The starting design is an antibody Fv, a heavy and a light variable domain, modelled against a Bro-N domain-containing protein from Desulfovibrio sp. An276, possibly just one domain of it. Every structure and binding outcome here comes from prediction, and none from experiment.

The target: MLAETVFTDDKQRKVRVFREDNLLLFVARDILSSLDFSQKAINNIGKSFSSVPEEWKRYRIIPTNSGRQTALLVSEAGMFYFLFRSNKPKALGFSKWVAHQVTHYTGADTSNGD

The starting design: VH: QVQLVQSGAEVKKPGSSVKVSCKASGGTFSNYFISWVRQAPGQGLEWMGWINPYNGFTNYAQKFQGRVIITADESSNTAYMELNSLKSEDTAVYYCAKESWIVDRRRGSLLLQIIDIWGQGTMVTVSS VL: DIVLTQTPLSLPVSLGDQASISCRSSQSLVYRDGINTLHWYLQKPGQSPKLLIYKASDRFSGVPDRFSGSGSGTDFTLKISRVEAEDLGVYFCSQSIPLPPVTFGAGTKLELK

Backbone model:
């Protein structure tokens, strides 16, 4: 069973995070959106994360505004691997922000006030 | 096995700059961060900053912000540390070091960056 | 801004002694429920530092089992069960979290009596 939490940055961007056993799983689409990736990259999520090892990726059915849909999720390692290999100007600042969020995550945090 | 070989010792006057090189062999240079750490004679270790050679991004310790420039040349597998406006307090051995990407399987793909392989060090002496 | 305080600063020993070195952090080093981001290095005279222990208790490759690390949160200990001549030098604790600044303790010099 996946429990949803939303990490929010100071620009009110949102990264949906799910807990599965001891893993934190980040919605890959939200990572791309937070880094200002093109809609083409967002629409081709599998290719955008193709360099990330398969052991750090999960496909899961999650709730969305359009109903329950299959989404690509990445583990903490998968997310940082992706960010460390990104040339996007925001990647380093996003990396630091997420590192701080996951360091303080307790598993009971449910949202940024939705 | 990753090995890091640094440029030779330097003697500098106050107010000048120094640029130390760090050449990596073994492994894939763009797959790990390079940190710079210094050690004044008889003193402890002081982290200066790191670079990600893949994208050129850097992170500097606050004490050195504005005086240190860390760069990397992926084509030559070499990182550089330049320290400007040298003072006598900057007399130290300067190390480059590789950061390993550690995953804790028990906690599910947690990523840690840990300094594990060090260069031999470069003595920089600042005197009038 | 994490401060690591090592005690003692100098530890005289005889070969074969057990040695114990402490490292205290100004704040908890527990990352997300149980992972301690505290590491130990040995710097032998005239050499660069070498990693001994990471995540408080995990020995790095090639490190003899006479070295053991323990502790959690803010209080950590490195033990050497039987000191050998090759173990002499300065021991540093260090902390890191994802995307550190990295900080180091001031060091503990393990030296012969």
């Amino acid at each position: 069973m996946l429990a949803e939490t939303v990490f929010t940055d100071d620009k009110q961007r949102k990264v949906r995070v799910f807990r599965e056993d001891n893993l934190l799983l980040f919605v890959a689409r939200d990572i791309l959106s937070s880094l200002d990736f093109s809609q083409k990259a967002i629409n081709n999520i599998g290719k955008s994360f193709s360099s990330v090892p398969e052991e750090w990726k999960r496909y899961r059915i999650i709730p969305t505004n359009s109903g329950r849909q299959t989404a690509l999720l990445v583990s903490e390692a998968g997310m940082f691997y992706f960010l460390f290999r990104s040339n996007k100007p925001k990647a380093l600042g996003f990396s630091k922000w997420v590192a701080h969020q996951v360091t303080h995550y307790t598993g009971a945090d449910t949202s940024n006030g939705d | 096995q990753v090995q890091l070989v640094q440029s030779g010792a330097e003697v500098k006057k106050p107010g000048s700059s120094v640029k130390v090189s760090c050449k990596a062999s073994g492994g894939t240079f763009s797959n790990y961060f390079i940190s710079w750490v210094r050690q004044a004679p008889g003193q402890g270790l002081e982290w200066m900053g790191w670079i990600n050679p893949y994208n050129g991004f850097t992170n500097y310790a606050q004490k050195f912000q504005g005086r240190v420039i860390i760069t990397a040349d992926e084509s030559s597998n070499t990182a550089y540390m330049e320290l400007n406006s040298l003072k006598s307090e900057d007399t130290a051995v300067y190390y480059c070091a590789k950061e390993s990407w550690i995953v804790d399987r028990r906690r599910g793909s947690l990523l840690l960056q840990i300094i594990d392989i060090w260069g031999q060090g470069t003595m920089v002496t600042v005197s009038s | 801004d994490i401060v690591l305080t090592q005690t003692p600063l100098s530890l005289p020993v005889s070969l074969g002694d057990q040695a114990s070195i402490s490292c205290r952090s100004s704040q908890s080093l527990v990352y997300r429920d149980g992972i301690n981001t505290l590491h130990w290095y040995l710097q032998k005279p005239g050499q660069s530092p070498k990693l001994l222990i990471y995540k408080a208790s995990d020995r790095f490759s090639g490190v003899p089992d006479r070295f053991s690390g323990s502790g959690s949160g803010t209080d950590f200990t490195l033990k050497i069960s039987r000191v050998e001549a090759e173990d002499l030098g300065v021991y540093f604790c260090s902390q890191s979290i994802p995307l550190p600044p990295v900080t180091f303790g001031a060091g503990t010099k393990l030296e012969l009596k």

Binder residues carry H: or L: for their chain, while target residues have no prefix. Numbering is sequential along each chain rather than following an antibody scheme.

The heavy chain gathers around the target's F84, R85 and L92, and its CDR-H3 loop reaches F80, A77 and E55. From the light chain, CDR-L1 meets E76 and the neighboring L24, V102 and T103, while CDR-L3 rests against F84, S95 and K96. Each trial is compared with the reference, the best design so far.

What happens with H:W101→F / H:S109→W, both in CDR-H3? The pair is predicted to weaken binding greatly. H:W101 lies against Y81 and F84 in the reference, and H:S109 forms a backbone-to-backbone hydrogen bond with A77. The variant cannot be placed reliably on the target. A smaller ring may cover less surface, and tryptophan may crowd the serine's spot, but the trial cannot separate these effects.

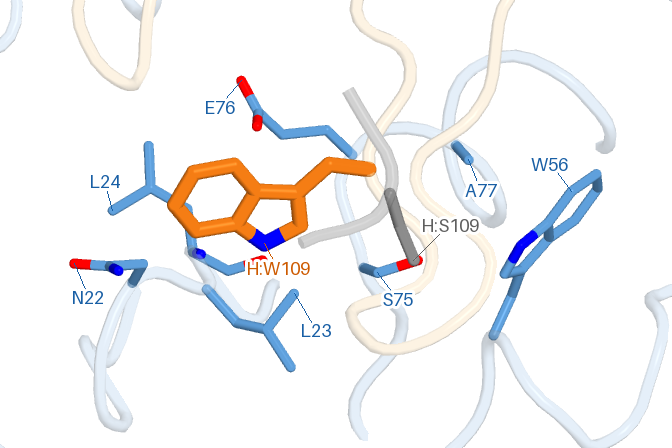
H:S109→W, laid onto the earlier design's pose near E76 and A77, with the old side chain gray, the new one orange and target residues blue. Here and below, any dashes link polar atoms that lie close in one sampled model; a bond that most other predictions lack is treated as absent in the text.

How does the design fare with H:F33→G / H:L110→G? Binding is predicted to weaken sharply. H:F33 in CDR-H1 rests against F84, while H:L110 in CDR-H3 only grazes E76. With both side chains gone, no dependable pose emerges. Lost nonpolar contact and a looser backbone are both plausible causes.

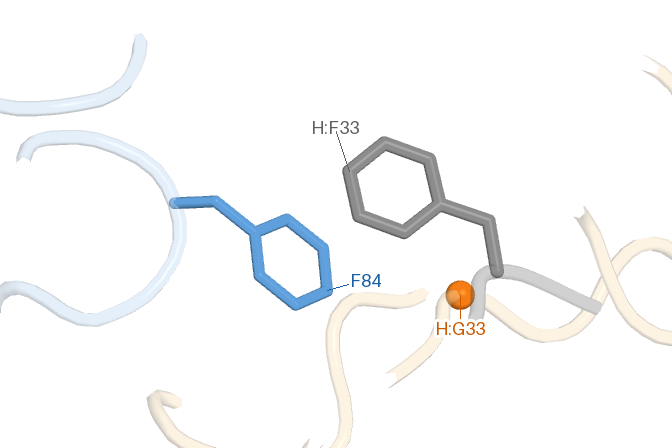
H:F33→G beside the target's F84.

And with leucines, H:W101→L / H:S109→L? Again the changes are predicted to weaken binding greatly, and the complex is too uncertain to read. Leucine keeps H:101 hydrophobic but offers Y81 and F84 no ring, and it adds bulk where serine approaches A77. Either could matter.

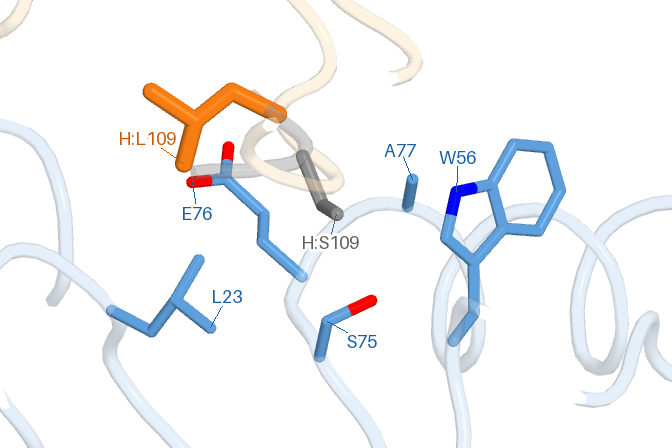
H:S109→L near W56, S75, E76 and A77.

Can methionine stand in for a CDR-L1 tyrosine, as L:Y31→M? This change alone is predicted to weaken binding severely. The tyrosine hydrogen-bonds to E76 and lies against V102 and T103, whereas the variant finds no convincing pose. Methionine has neither hydroxyl nor ring, which suggests that this spot needs more than a nonpolar side chain.

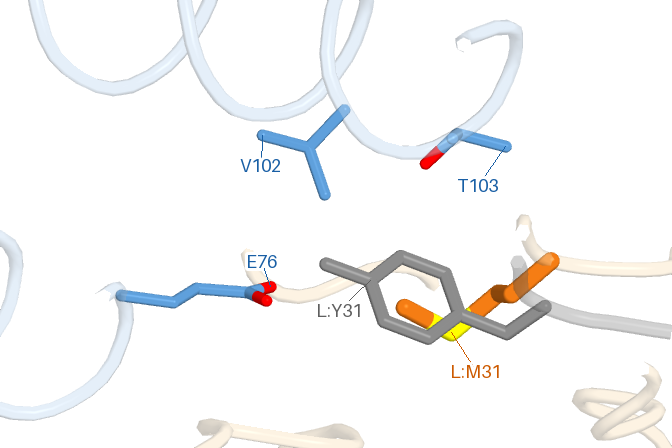
L:Y31→M with E76, V102 and T103.

What does L:D33→L do, further along the same loop? It is predicted to strengthen binding. The aspartate has no consistent partner, but leucine settles against N22, and the backbone of H:G108 gains a hydrogen bond to S75. Leucine probably supplies useful contact, and shedding a negative charge near E76 may help too. This design becomes the reference.

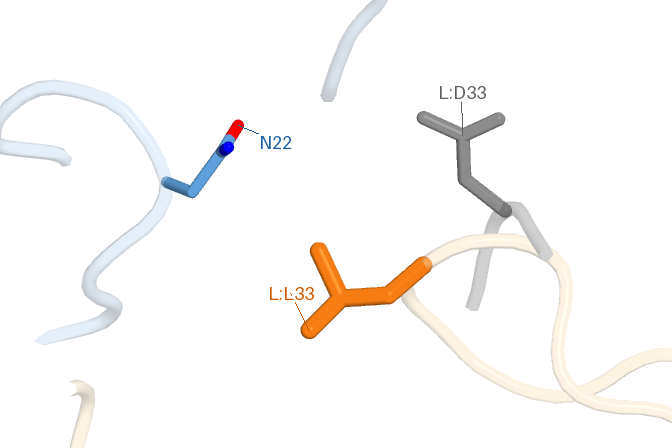
L:D33→L beside N22.

What follows from H:L110→S / L:L33→K? Together they are predicted to weaken binding greatly. In the new reference, H:L110 nestles against E76 and F80 and hydrogen-bonds to E76 through its backbone. Serine still bonds to E76 but gives up the packing, and the lysine leaves N22 and merely brushes N112. The binder shifts, losing the bond from H:G108 to S75. These polar replacements apparently cannot make up for the two leucines.

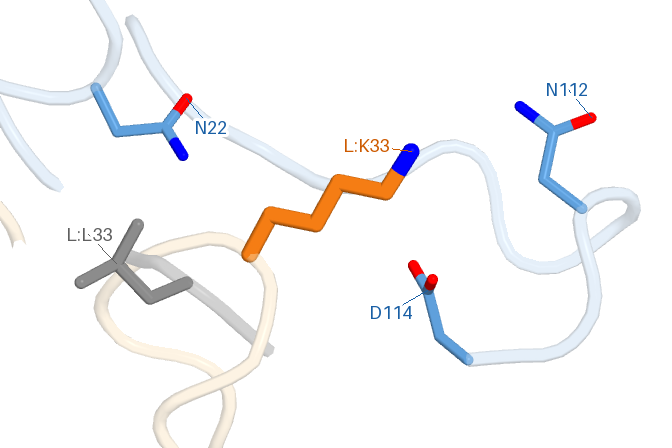
L:L33→K with N22, N112 and D114.

What about H:Y54→N in CDR-H2? The change is predicted to weaken binding by a wide margin. Tyrosine lies along R85, while asparagine hydrogen-bonds to that residue's backbone. H:N55 gains contact with N87 and H:F57 with K88, but the hydrogen bonds from H:N59 to K96 and H:G108 to S75 disappear. An aromatic face suits arginine's flat, charged end, and a small amide seems a poor substitute.

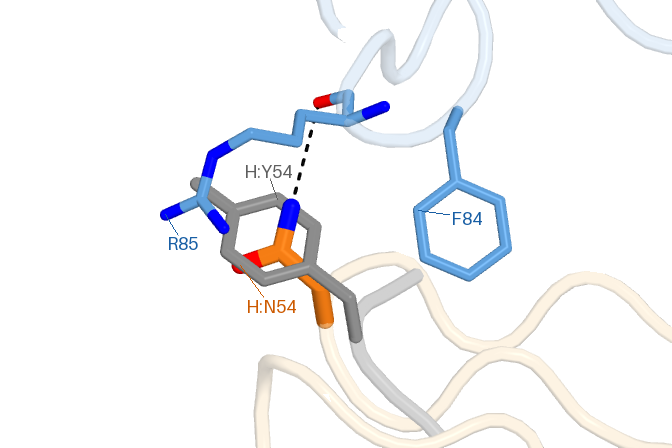
H:Y54→N beside F84 and R85.

Where does H:F57→L / H:R107→Q lead? It is predicted to weaken binding. H:F57 in CDR-H2 leans on L92, but leucine only skims S86 and L92. In CDR-H3, arginine and glutamine both touch the target lightly around L23, and the bond from H:G108 to S75 is lost. Leucine may lack the reach needed here, though the glutamine could share responsibility.

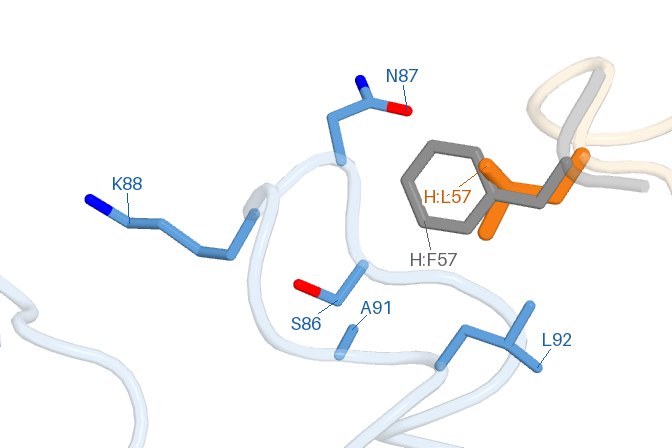
H:F57→L among S86, N87, A91 and L92.

What does H:S109→R do by itself? It is predicted to weaken binding drastically. The serine now makes only slight contact with E76 and A77, and although arginine could in principle pair with E76, the variant has no reliable pose. With tryptophan and leucine also appearing in much poorer designs, the likeliest reading is that this position has little room.

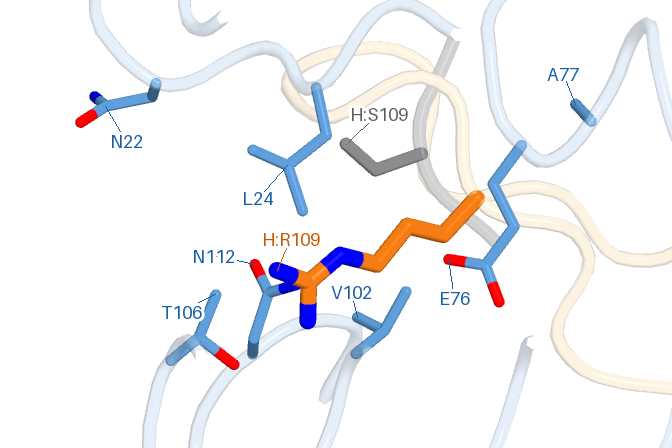
H:S109→R near N22, L24, E76 and A77.

How does a ring compare with arginine in CDR-L1, as L:R32→F? It is predicted to weaken binding greatly, leaving the placement unresolved. L:R32 forms a salt bridge with E76, hydrogen-bonds to the N22 backbone and lies against L24 and V102. Phenylalanine might suit those hydrophobic neighbors, but it cannot provide the polar interactions, which probably explains the loss.

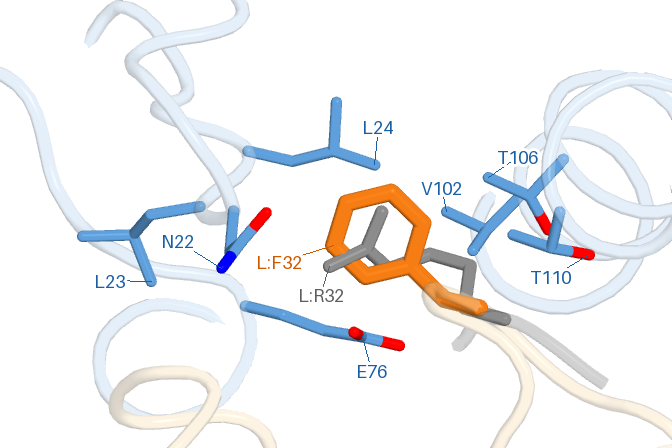
L:R32→F with N22, L24, E76 and V102.

What comes of H:N31→R / L:P98→M? Binding is predicted to weaken steeply, with no trustworthy pose. H:N31 in CDR-H1 hydrogen-bonds to R85, and L:P98 in CDR-L3 just reaches A99. An arginine could repel R85, while removing proline could alter the light-chain loop, so the cause remains open.

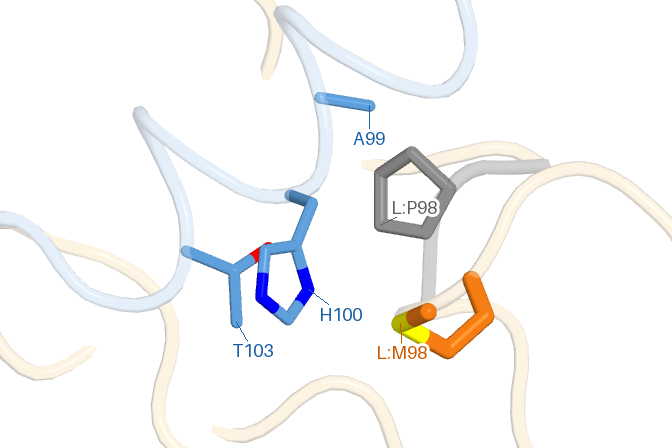
L:P98→M near A99, H100 and T103.

And H:Y54→D / H:Q113→Y? This pair is predicted to weaken binding greatly. Aspartate offers R85 an opposite charge in place of the ring, and tyrosine enlarges a CDR-H3 residue that hardly meets F84. No settled complex results. The asparagine trial makes the missing H:Y54 ring a reasonable suspect, although the added tyrosine may also interfere.

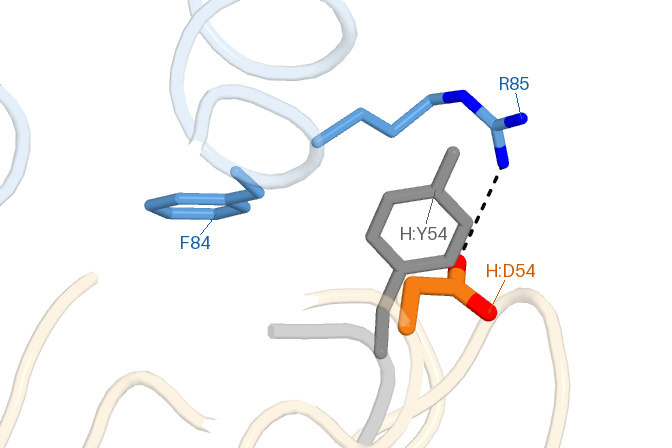
H:Y54→D beside F84 and R85.

What is the effect of H:G108→D / L:Y31→F? The combination is predicted to weaken binding greatly. Glycine, in CDR-H3, makes backbone hydrogen bonds with S75, E76 and A77. Aspartate retains the A77 bond and fits against L23, W56 and S75. Meanwhile, phenylalanine holds none of the tyrosine's contacts with E76, V102 and T103, and L:L33 leaves N22. Given the methionine result, the missing hydroxyl may be responsible, but aspartate's share is unknown.

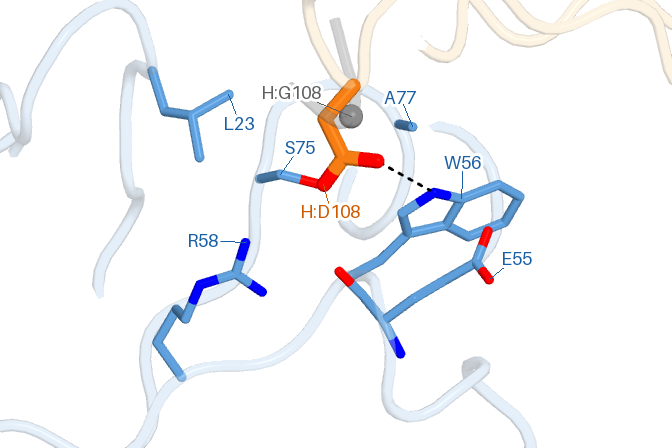
H:G108→D among L23, W56, R58, S75 and A77.

How about H:G108→E / L:V30→S? These changes are predicted to strengthen binding. Glutamate also fits against L23, W56 and S75 and retains the A77 backbone bond, but it additionally forms a salt bridge with R58 and hydrogen-bonds to S75. Its extra carbon plausibly provides the reach. Neither valine nor serine at L:30, in CDR-L1, has a lasting target contact, though an indirect effect is possible.

Elsewhere, H:R106 meets N22, H:R107 pairs with D109 and H:L112 reaches F84, while L:L33 loses N22 and L:L99 loses F84. Both changes enter the reference.

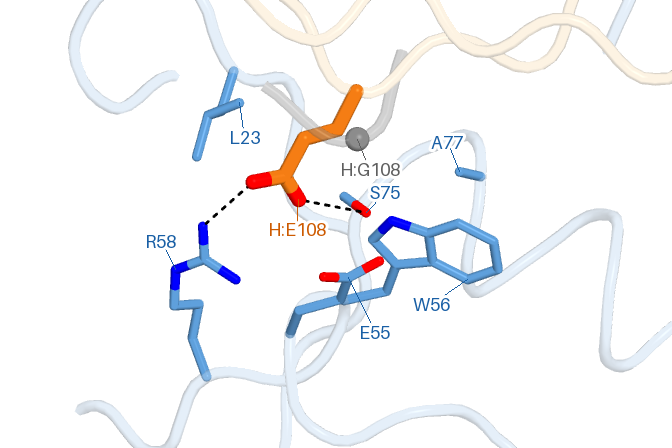
H:G108→E with L23, W56, R58, S75 and A77.

What happens with two glycines, H:R107→G / L:S96→G? They are predicted to weaken binding. H:107 exchanges its salt bridge to D109 for faint contact with N22 and L23, while L:96 in CDR-L3 stays clear of the target. H:E108 loses R58 and L23, and H:R106 loses N22. Restored contacts from H:L111 to F80, L:L33 to N22 and L:L99 to F84 apparently do not compensate. The arginine may help position its loop, but it is never tested alone.

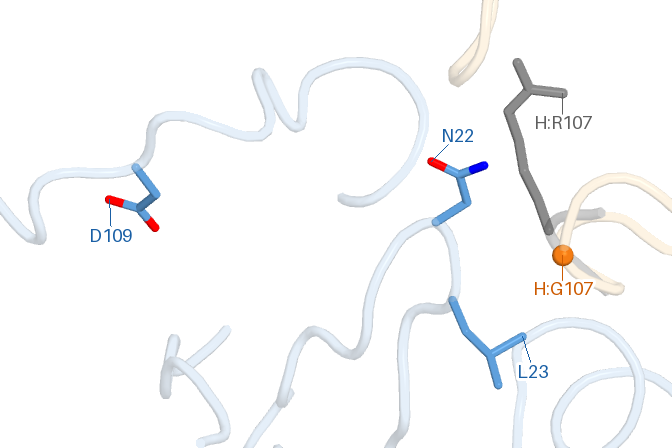
H:R107→G near N22, L23 and D109.

What does H:F57→M / L:P100→L bring? The pair is predicted to strengthen binding. Phenylalanine now rests against N87, whereas methionine reaches the hydrophobic F84 and L92. Its flexible, unbranched chain may fit where leucine made only glancing contact. L:100 in CDR-L3 has no regular target contact before or after, but L:L99 regains F84 and L:I97 loses T103, so the gain could involve either change. Both are kept.

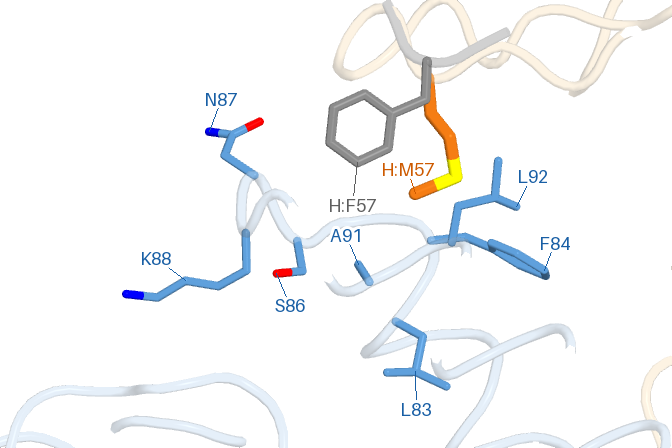
H:F57→M among F84, N87, A91 and L92.

The best design overall carries H:F57→M / H:G108→E / L:V30→S / L:D33→L / L:P100→L. It is predicted to bind far more strongly than the starting design, with a confidently modelled interface.

Its sequence: VH: QVQLVQSGAEVKKPGSSVKVSCKASGGTFSNYFISWVRQAPGQGLEWMGWINPYNGMTNYAQKFQGRVIITADESSNTAYMELNSLKSEDTAVYYCAKESWIVDRRRESLLLQIIDIWGQGTMVTVSS VL: DIVLTQTPLSLPVSLGDQASISCRSSQSLSYRLGINTLHWYLQKPGQSPKLLIYKASDRFSGVPDRFSGSGSGTDFTLKISRVEAEDLGVYFCSQSIPLLPVTFGAGTKLELK

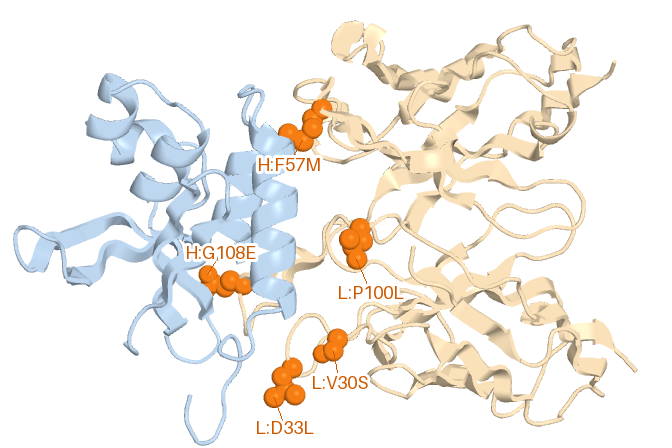
The whole final complex, with the target pale blue, the binder pale orange and side chains that differ from the start as orange spheres.

What, then, does this target want? The predictions favor nonpolar cover over F84 and L92, supplied by H:F33, H:W50, H:M57, H:L112 and L:L99. Beside it, they favor a ring at H:54 against R85, with H:N52 and H:N55 bonding to the target's backbone and H:N59 to K96.

Around E76, they favor the hydroxyl-bearing ring of L:Y31, the positive charge of L:R32 and a small residue at H:109. Glutamate at H:108 and arginine at H:107 provide matching charges for R58 and D109, although both are judged only in paired changes. Leucine is preferred to aspartate at L:33, where it ends up against D109.

The clearest things to avoid are bulk at H:109, a small polar residue at H:54 and purely nonpolar replacements for L:Y31 or L:R32. Paired trials also caution against shrinking H:F33, H:W101 or H:L110. A new hydrogen bond or a seemingly complementary charge does not by itself improve predicted binding if the surrounding fit is lost.